Scientist: The target is the MmcQ protein from the Terrabacteria group.

Target sequence: MNRGQFKQYILETYPCEANHPWIKYPNNEVFRHPGNRKWFALVMDVPKNKLGLAGSDVIDVVNLKCDPILIGSLRKEPGIFPAYHMNKANWISVALDGSVPDELIKMLLDMSYGATAPKRKKKAKKS

Starting minibinder: GEEERERRERRREHRAAKRTVEAKVRRLEDVLAGKSGKRPSAETREEIRQMLALLYVVFEQDPDGEGDPDYDAYDFQINLILDEVYQ

Structure prediction before any mutation:
């Protein structure tokens, strides 16, 4: 899944606002919940050497909020990295270059969307 | 139960994220005060002033670190500014 496909998937699947708030970083795009305006996905281009990869080529990645329990194992997967510029205990960076299976990207995105939502559905079921 | 433990963990995470932003606010203050050893551009200094003005309001509205502010988003934005300062 590339950046364009990822953006199309988000816009078709989730209520959200997308914007490019930085003139100096025109390729950085944030996706946020309409209600609480929390970021659930941040797409950017990052030099490979900033992700621990060889070379200076730029790749597209997305930062997603992730369950801390899963982060250690996920960071061992090809195309998944410690979060760039976000809290590495709660976020991951995921490559949008085809190296990560589409279904894994969709699962991680859904987890991030739920973790940043204004209300937890489990809380709504408590008496 | 498990839902209660999860809520406590999220509150703890949220407060920790606030403290991270507070520490970085102090770094930005030091840059403006000339304590960083760096001389950022006038544009970067103005970005710092605007970010600080915003975050002072955010902290005033969320004194306990249990409110709605997205501190992870502020953390990222500060890191972009710090890249400009410390390149």
């Amino acid at each position: 899944m590339n950046r364009g496909q990822f953006k199309q998937y988000i816009l078709e699947t989730y209520p959200c606002e997308a914007n490019h708030p930085w003139i100096k970083y025109p390729n950085n795009e944030v996706f946020r919940h309409p209600g609480n305006r929390k970021w659930f996905a941040l797409v950017m281009d990052v030099p490979k050497n900033k992700l621990g990869l060889a070379g200076s080529d730029v790749i597209d990645v997305v930062n997603l909020k992730c369950d801390p329990i899963l982060i250690g194992s996920l960071r061992k997967e090809p195309g998944i990295f410690p979060a760039y510029h976000m809290n590495k205990a709660n976020w991951i960076s995921v490559a949008l270059d085809g190296s990560v299976p589409d279904e894994l990207i969709k699962m991680l995105l859904d987890m991030s969307y739920g973790a940043t939502a204004p209300k937890r559905k489990k809380k709504a079921k408590k008496s | 139960g498990e839902e209660e433990r999860e809520r406590r963990e999220r509150r703890r995470e949220h407060r920790a994220a606030k403290r991270t932003v507070e520490a970085k606010v102090r770094r930005l203050e030091d840059v403006l005060a000339g304590k960083s050893g760096k001389r950022p551009s006038a544009e970067t200094r103005e970005e710092i002033r605007q970010m600080l003005a915003l975050l002072y309001v955010v902290f005033e509205q969320d004194p306990d670190g249990e409110g709605d502010p997205d501190y992870d988003a502020y953390d990222f934005q500060i890191n972009l500014i710090l890249d400009e300062v410390y390149q």

Every structure and effect on binding here comes from computation rather than experiment.

Pick the right word for the E13I/F76L variant's binding: stronger or weaker?

Colleague: Weaker, by prediction, so the starting design remains the parent. There, binder E13 in helix 1 hydrogen-bonds to target N90, and binder F76 in helix 3 nestles among target W22, W39, L42, M44, H85 and M86. The variant cannot be placed reliably, so its contacts are unknown. Leucine may fill that largely hydrophobic pocket less well than an aromatic ring, but E13I could share the blame.

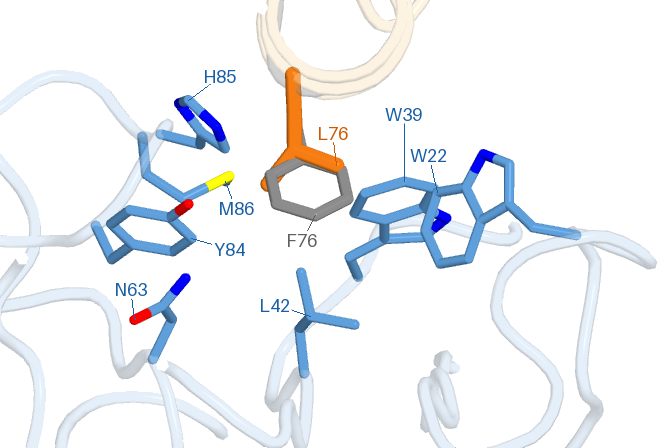
F76L near target W22, W39, L42, H85 and M86, with the old side chain gray, the new one orange and target residues blue. Throughout, dashed lines are the polar contacts of just the one model drawn; some don't hold up in repeat predictions, and the text doesn't count them.

Scientist: Does Q77E bind more tightly or more loosely than the parent?

Colleague: Neither; it is predicted to bind about as well, and is not kept. Binder Q77 in helix 3 rests against target W22 and W39. The similarly sized glutamate stays against W22 and adds a hydrogen bond to it, but leaves W39, while binder E43 loses its close fit with target K24. The gains and losses may cancel.

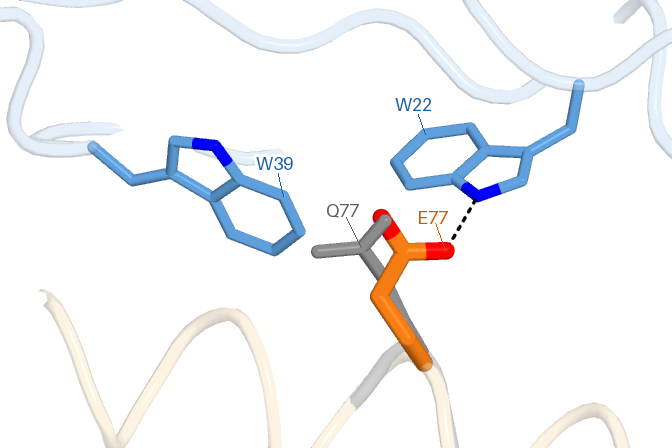
Q77E beside target W22 and W39.

Scientist: Does the L80D variant lose affinity for the target?

Colleague: Yes, the predicted loss is large, and the parent stays. Binder L80, a helical turn beyond F76, lies against target W22 and Y25. No dependable arrangement emerges with aspartate. Probably a short, charged side chain is costly to strip of water and cannot replace leucine's hydrophobic contact with those rings.

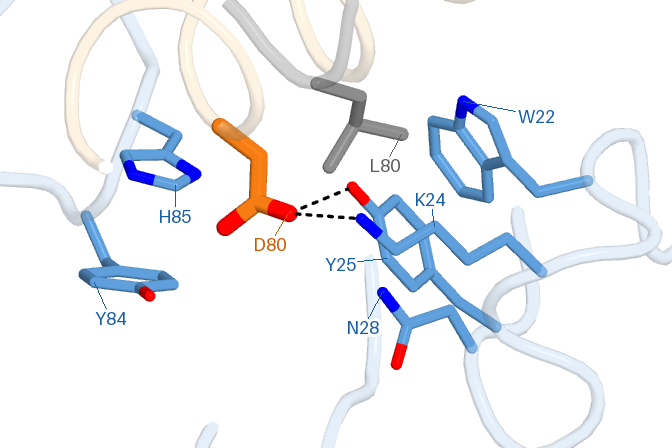
L80D with target W22, K24, Y25 and H85.

Scientist: Tighter or looser binding after N79L?

Colleague: Much looser in the prediction, so it is dropped. Binder N79 in helix 3 touches target H85 and hydrogen-bonds to its backbone. The variant's position on the target is uncertain, but a leucine side chain cannot make that bond, which suggests that polar chemistry matters here.

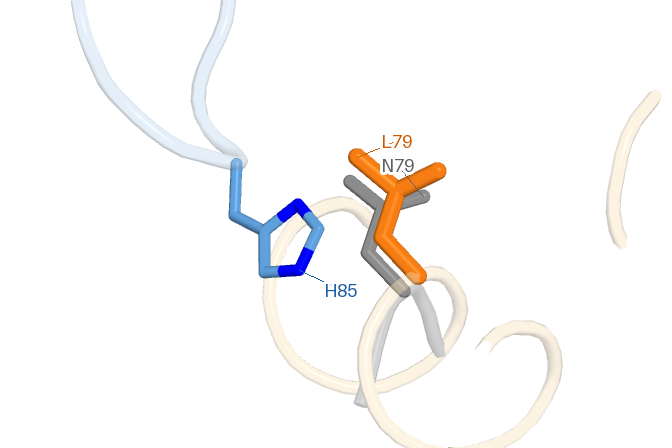
N79L beside target H85, with the variant overlaid on the parent's pose.

Scientist: Which word fits binding with D75M: stronger or weaker?

Colleague: Stronger, as modelled, and this becomes the parent. Binder D75 in helix 3 only grazes target H85, M86 and N87, whereas methionine settles against M86 and N87. Its longer, flexible, uncharged side chain seems to fit that loop better. Elsewhere, binder D72 gains a salt bridge to target K65, and binder E13 loses its hydrogen bond to target N90, so that bond appears dispensable.

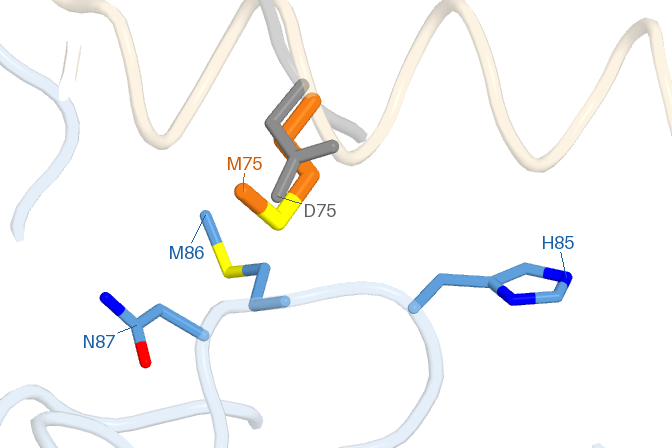
D75M alongside target H85, M86 and N87.

Scientist: Would T44S/A73Y hold the target more tightly or more loosely than this parent?

Colleague: More loosely, the prediction says, so neither change is kept. Binder position 44 in helix 2 has no lasting target contact either way. In helix 3, binder A73 touches target W39, and tyrosine reaches W22 too. Binder D68 and D72 gain contacts with target K38 and M86, respectively, but binder D70 lets go of target K38 and W39, and the bridge to target K65 breaks. The bulky ring may unsettle its neighbours, though its effect is not isolated.

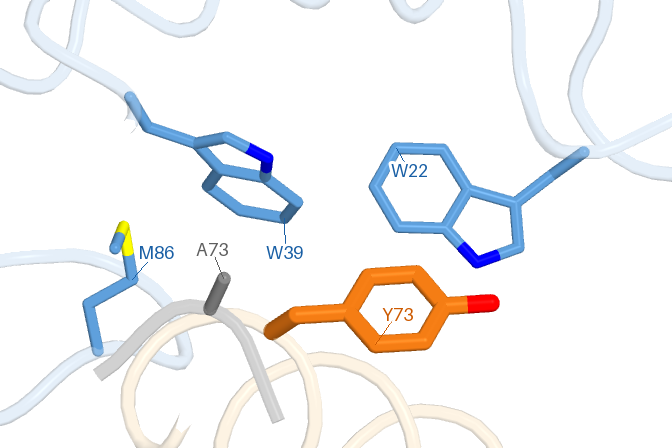
A73Y among target W22, W39 and M86.

Scientist: Does F76S/N79H cost any affinity?

Colleague: Yes, computed affinity falls, and the parent stands. Of the target pocket around binder F76, serine touches only W39. Histidine at binder position 79 still meets target H85 but lacks the hydrogen bond to its backbone. An emptier pocket and the missing bond could both contribute, and new contacts elsewhere apparently do not compensate.

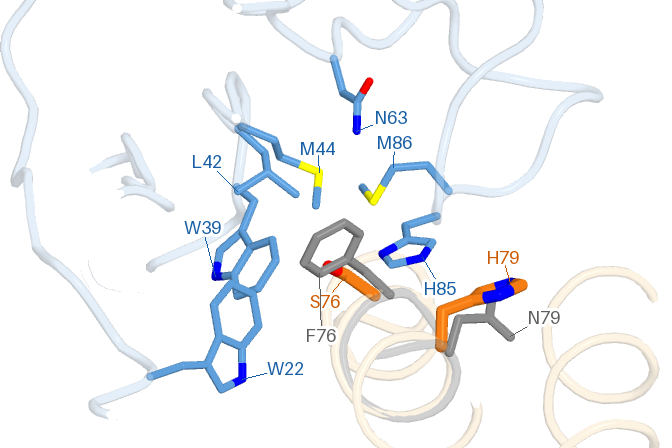
F76S/N79H with target W22, W39, L42, M44, H85 and M86.

Scientist: Is binding tighter or looser with E47M/L80A?

Colleague: Far looser, by prediction, so both are discarded. In helix 2, binder E47 trades its salt bridge with target K24 for methionine contacts with K24 and W22. Alanine at binder position 80 loses target W22 and only brushes Y25 and H85, and binder D83 loses its hydrogen bond to H85. The result agrees with L80D in suggesting a need for hydrophobic bulk, although the lost charge at 47 may also matter.

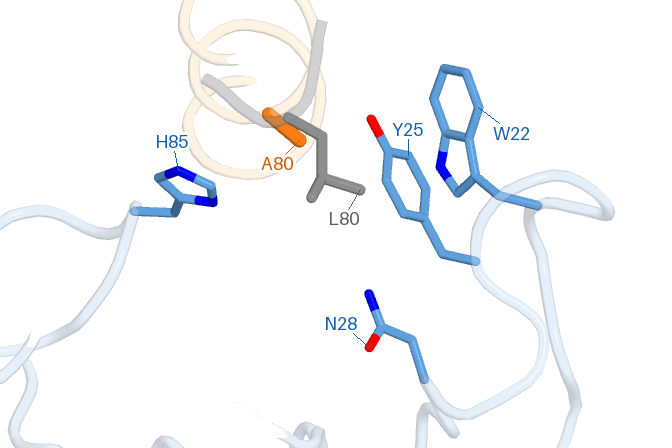
L80A near target W22, Y25, N28 and H85.

Scientist: Pick the word for binding after E43K/A73L: stronger or weaker?

Colleague: Much weaker, as computed, and the parent is unchanged. Binder E43 in helix 2 forms a salt bridge with target K24; lysine puts a positive charge beside that positive residue, probably repelling it. Leucine at 73 behaves like the earlier tyrosine, touching target W22 and W39 while binder D70 loses its contacts and D72 its salt bridge. Either change could hurt.

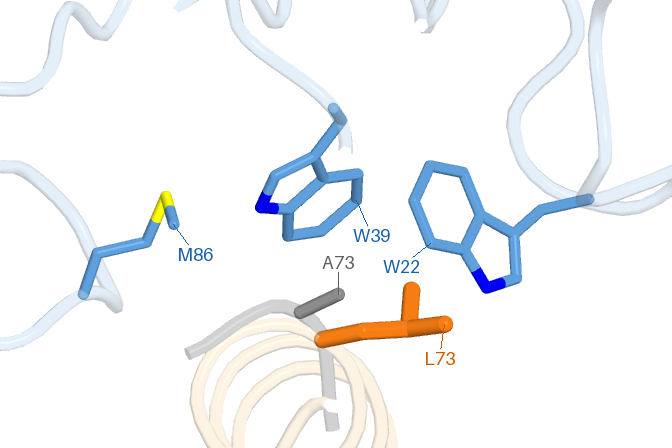
A73L beside target W22, W39 and M86.

Scientist: Does R7Q/T20I bind more tightly or more loosely than the parent?

Colleague: More tightly, in the prediction, and both changes carry forward. Neither original residue, both in binder helix 1, touches the target consistently. Afterwards Q7 just skims target K119, and I20 skims target N87. Such faint contacts do not really explain the gain, and neither change can be credited alone.

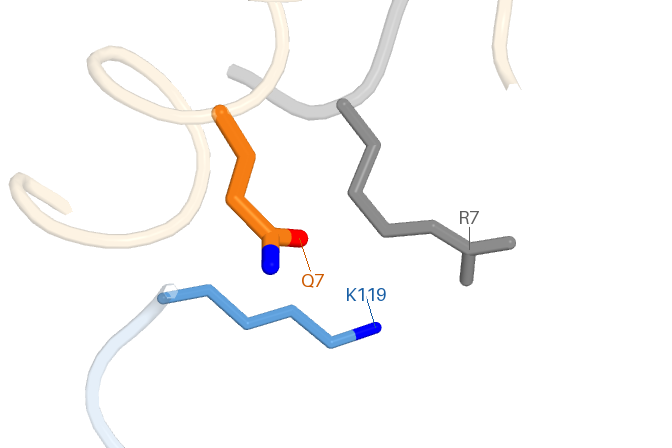
R7Q near target K119.

Scientist: Does the E9R/R10W variant lose affinity?

Colleague: No, predicted affinity is about the same, and the parent stays. In helix 1, binder position 9 goes from no regular contact to a salt bridge with target D67. Tryptophan at 10 gives up arginine's glancing contact with target G114, A115 and A117. An added salt bridge, then, need not bring a net gain.

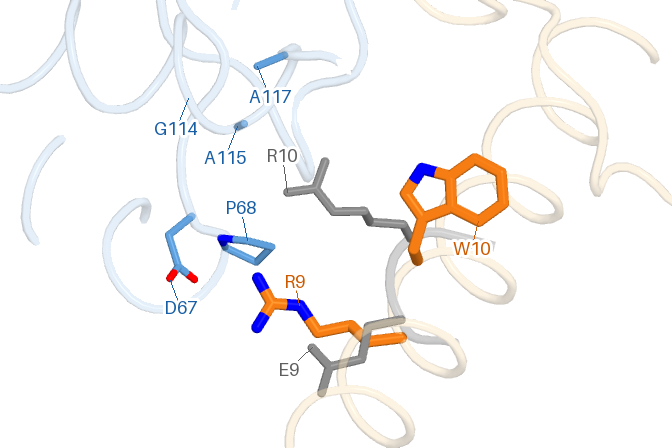
E9R/R10W with target D67, P68, G114, A115 and A117.

Scientist: Tighter or looser after D68Y/D70R?

Colleague: Far looser, as modelled, so the pair is dropped. Both sit in the binder loop before helix 3. D68 makes a backbone hydrogen bond with target K38, while D70 leans on K38 and bonds to the backbone of target W39. Tyrosine finds no stable partner. Arginine bonds to the backbone of target R37 but lies near the like charge of target R32. Removing acids and adding a base probably suits this positive patch poorly.

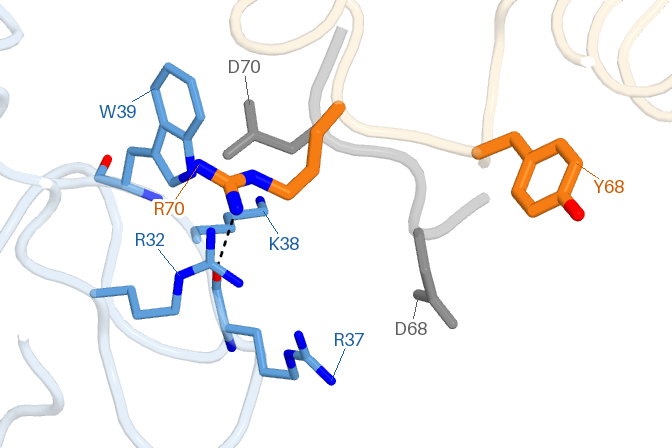
D68Y/D70R with target R32, R37, K38 and W39.

Scientist: Stronger or weaker binding for R10W/A73S?

Colleague: Neither; the prediction is about equal, and this step is not kept. Binder position 10 swaps its faint contacts for another with target K119. Serine at 73 touches target W39 as alanine does, so a small polar residue seems tolerated. Binder D68 exchanges its backbone hydrogen bond with target K38 for a salt bridge.

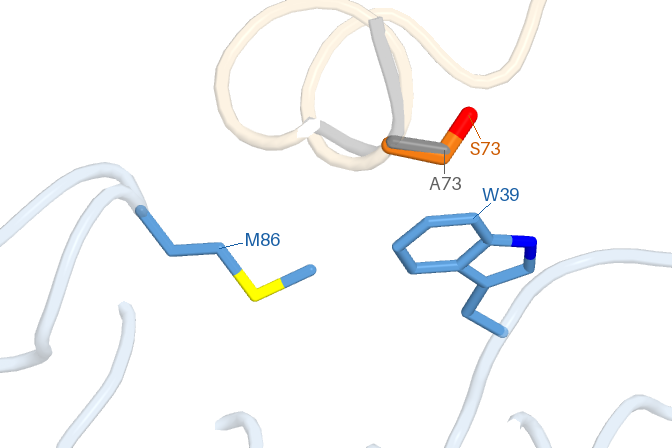
A73S next to target W39 and M86.

Scientist: Would M75R/Q77D bind more tightly or more loosely than the parent?

Colleague: Much more loosely, by prediction, so the parent remains. There, binder M75 rests on target N87, and binder Q77 on target W22 and W39. The variant has no trustworthy placement. Arginine may suit the target loop less well than methionine, and aspartate may be too short to do what glutamate does at 77, but both are guesses.

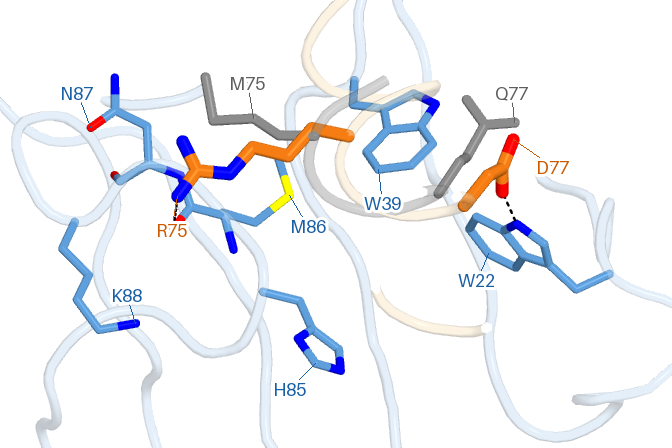
M75R/Q77D among target W22, W39, M86, N87 and K88.

Scientist: Is affinity lost with A17I?

Colleague: No, it is expected to be roughly preserved, and the change is not adopted. Binder A17 in helix 1 has no persistent target contact, while the larger isoleucine reaches target N87. Touching that polar residue from here apparently adds little.

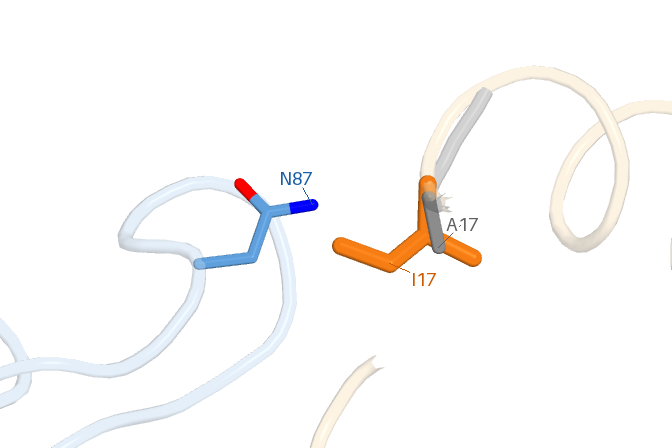
A17I beside target N87.

Scientist: Tighter or looser binding after L54E/A73E?

Colleague: Tighter, as predicted, and both changes are kept. Binder position 54 in helix 2 has no sustained target contact before or after. Glutamate at 73 stays against target W39 and adds hydrogen bonds to its side chain and backbone. Binder D72 now engages target N87, and binder D83 fits against target H85. In exchange, binder D68 and D70 lose their hydrogen bonds, and Q77 leaves target W39. The new bonds to W39, which no other residue tried at 73 shows, plausibly help, but L54E may contribute too.

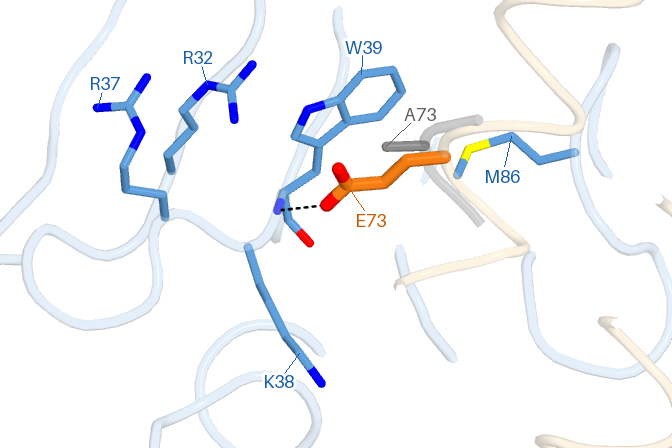
A73E with target R32, R37, K38, W39 and M86.

Scientist: Which design is best overall?

Colleague: The one carrying R7Q/T20I/L54E/A73E/D75M. It is predicted to bind far better than the start, and its interface is modelled with confidence.

Final sequence: GEEEREQRERRREHRAAKRIVEAKVRRLEDVLAGKSGKRPSAETREEIRQMLAELYVVFEQDPDGEGDPDYDEYMFQINLILDEVYQ

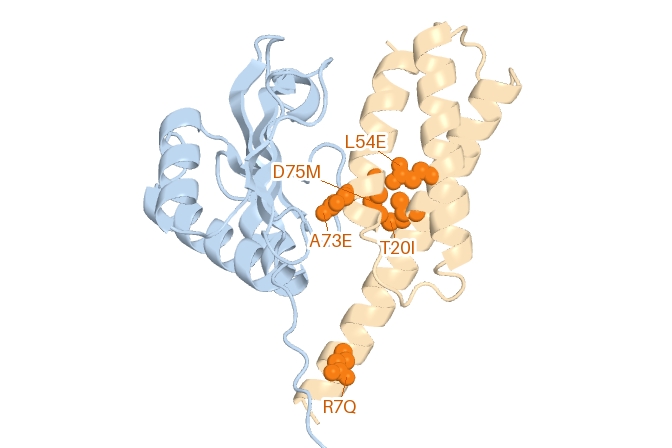
The whole final complex, with the target pale blue, the binder pale orange and side chains that differ from the start as orange spheres.

Scientist: What does this target want from a binder?

Colleague: The predictions favor an interface carried by binder helix 3, with aromatic F76 in the pocket around target W22, W39 and M86, and hydrophobic L80 against target W22 and Y25. Methionine at 75 improves on aspartate beside target N87, the only gain traced to a single change.

Around that core, they favor hydrogen-bonding side chains: binder N79 and D83 for target H85, binder D72 for target N87 and W91, and probably binder E73 for target W39. Acidic E43, E47 and E84 on the binder complement target K24.

They argue most directly against aspartate at binder position 80 and leucine at 79. Less certainly, because those changes come in pairs, they discourage shrinking F76 or L80, putting bulky hydrophobic residues at 73, and placing positive charge near target K24 or the patch around target R32 and K38.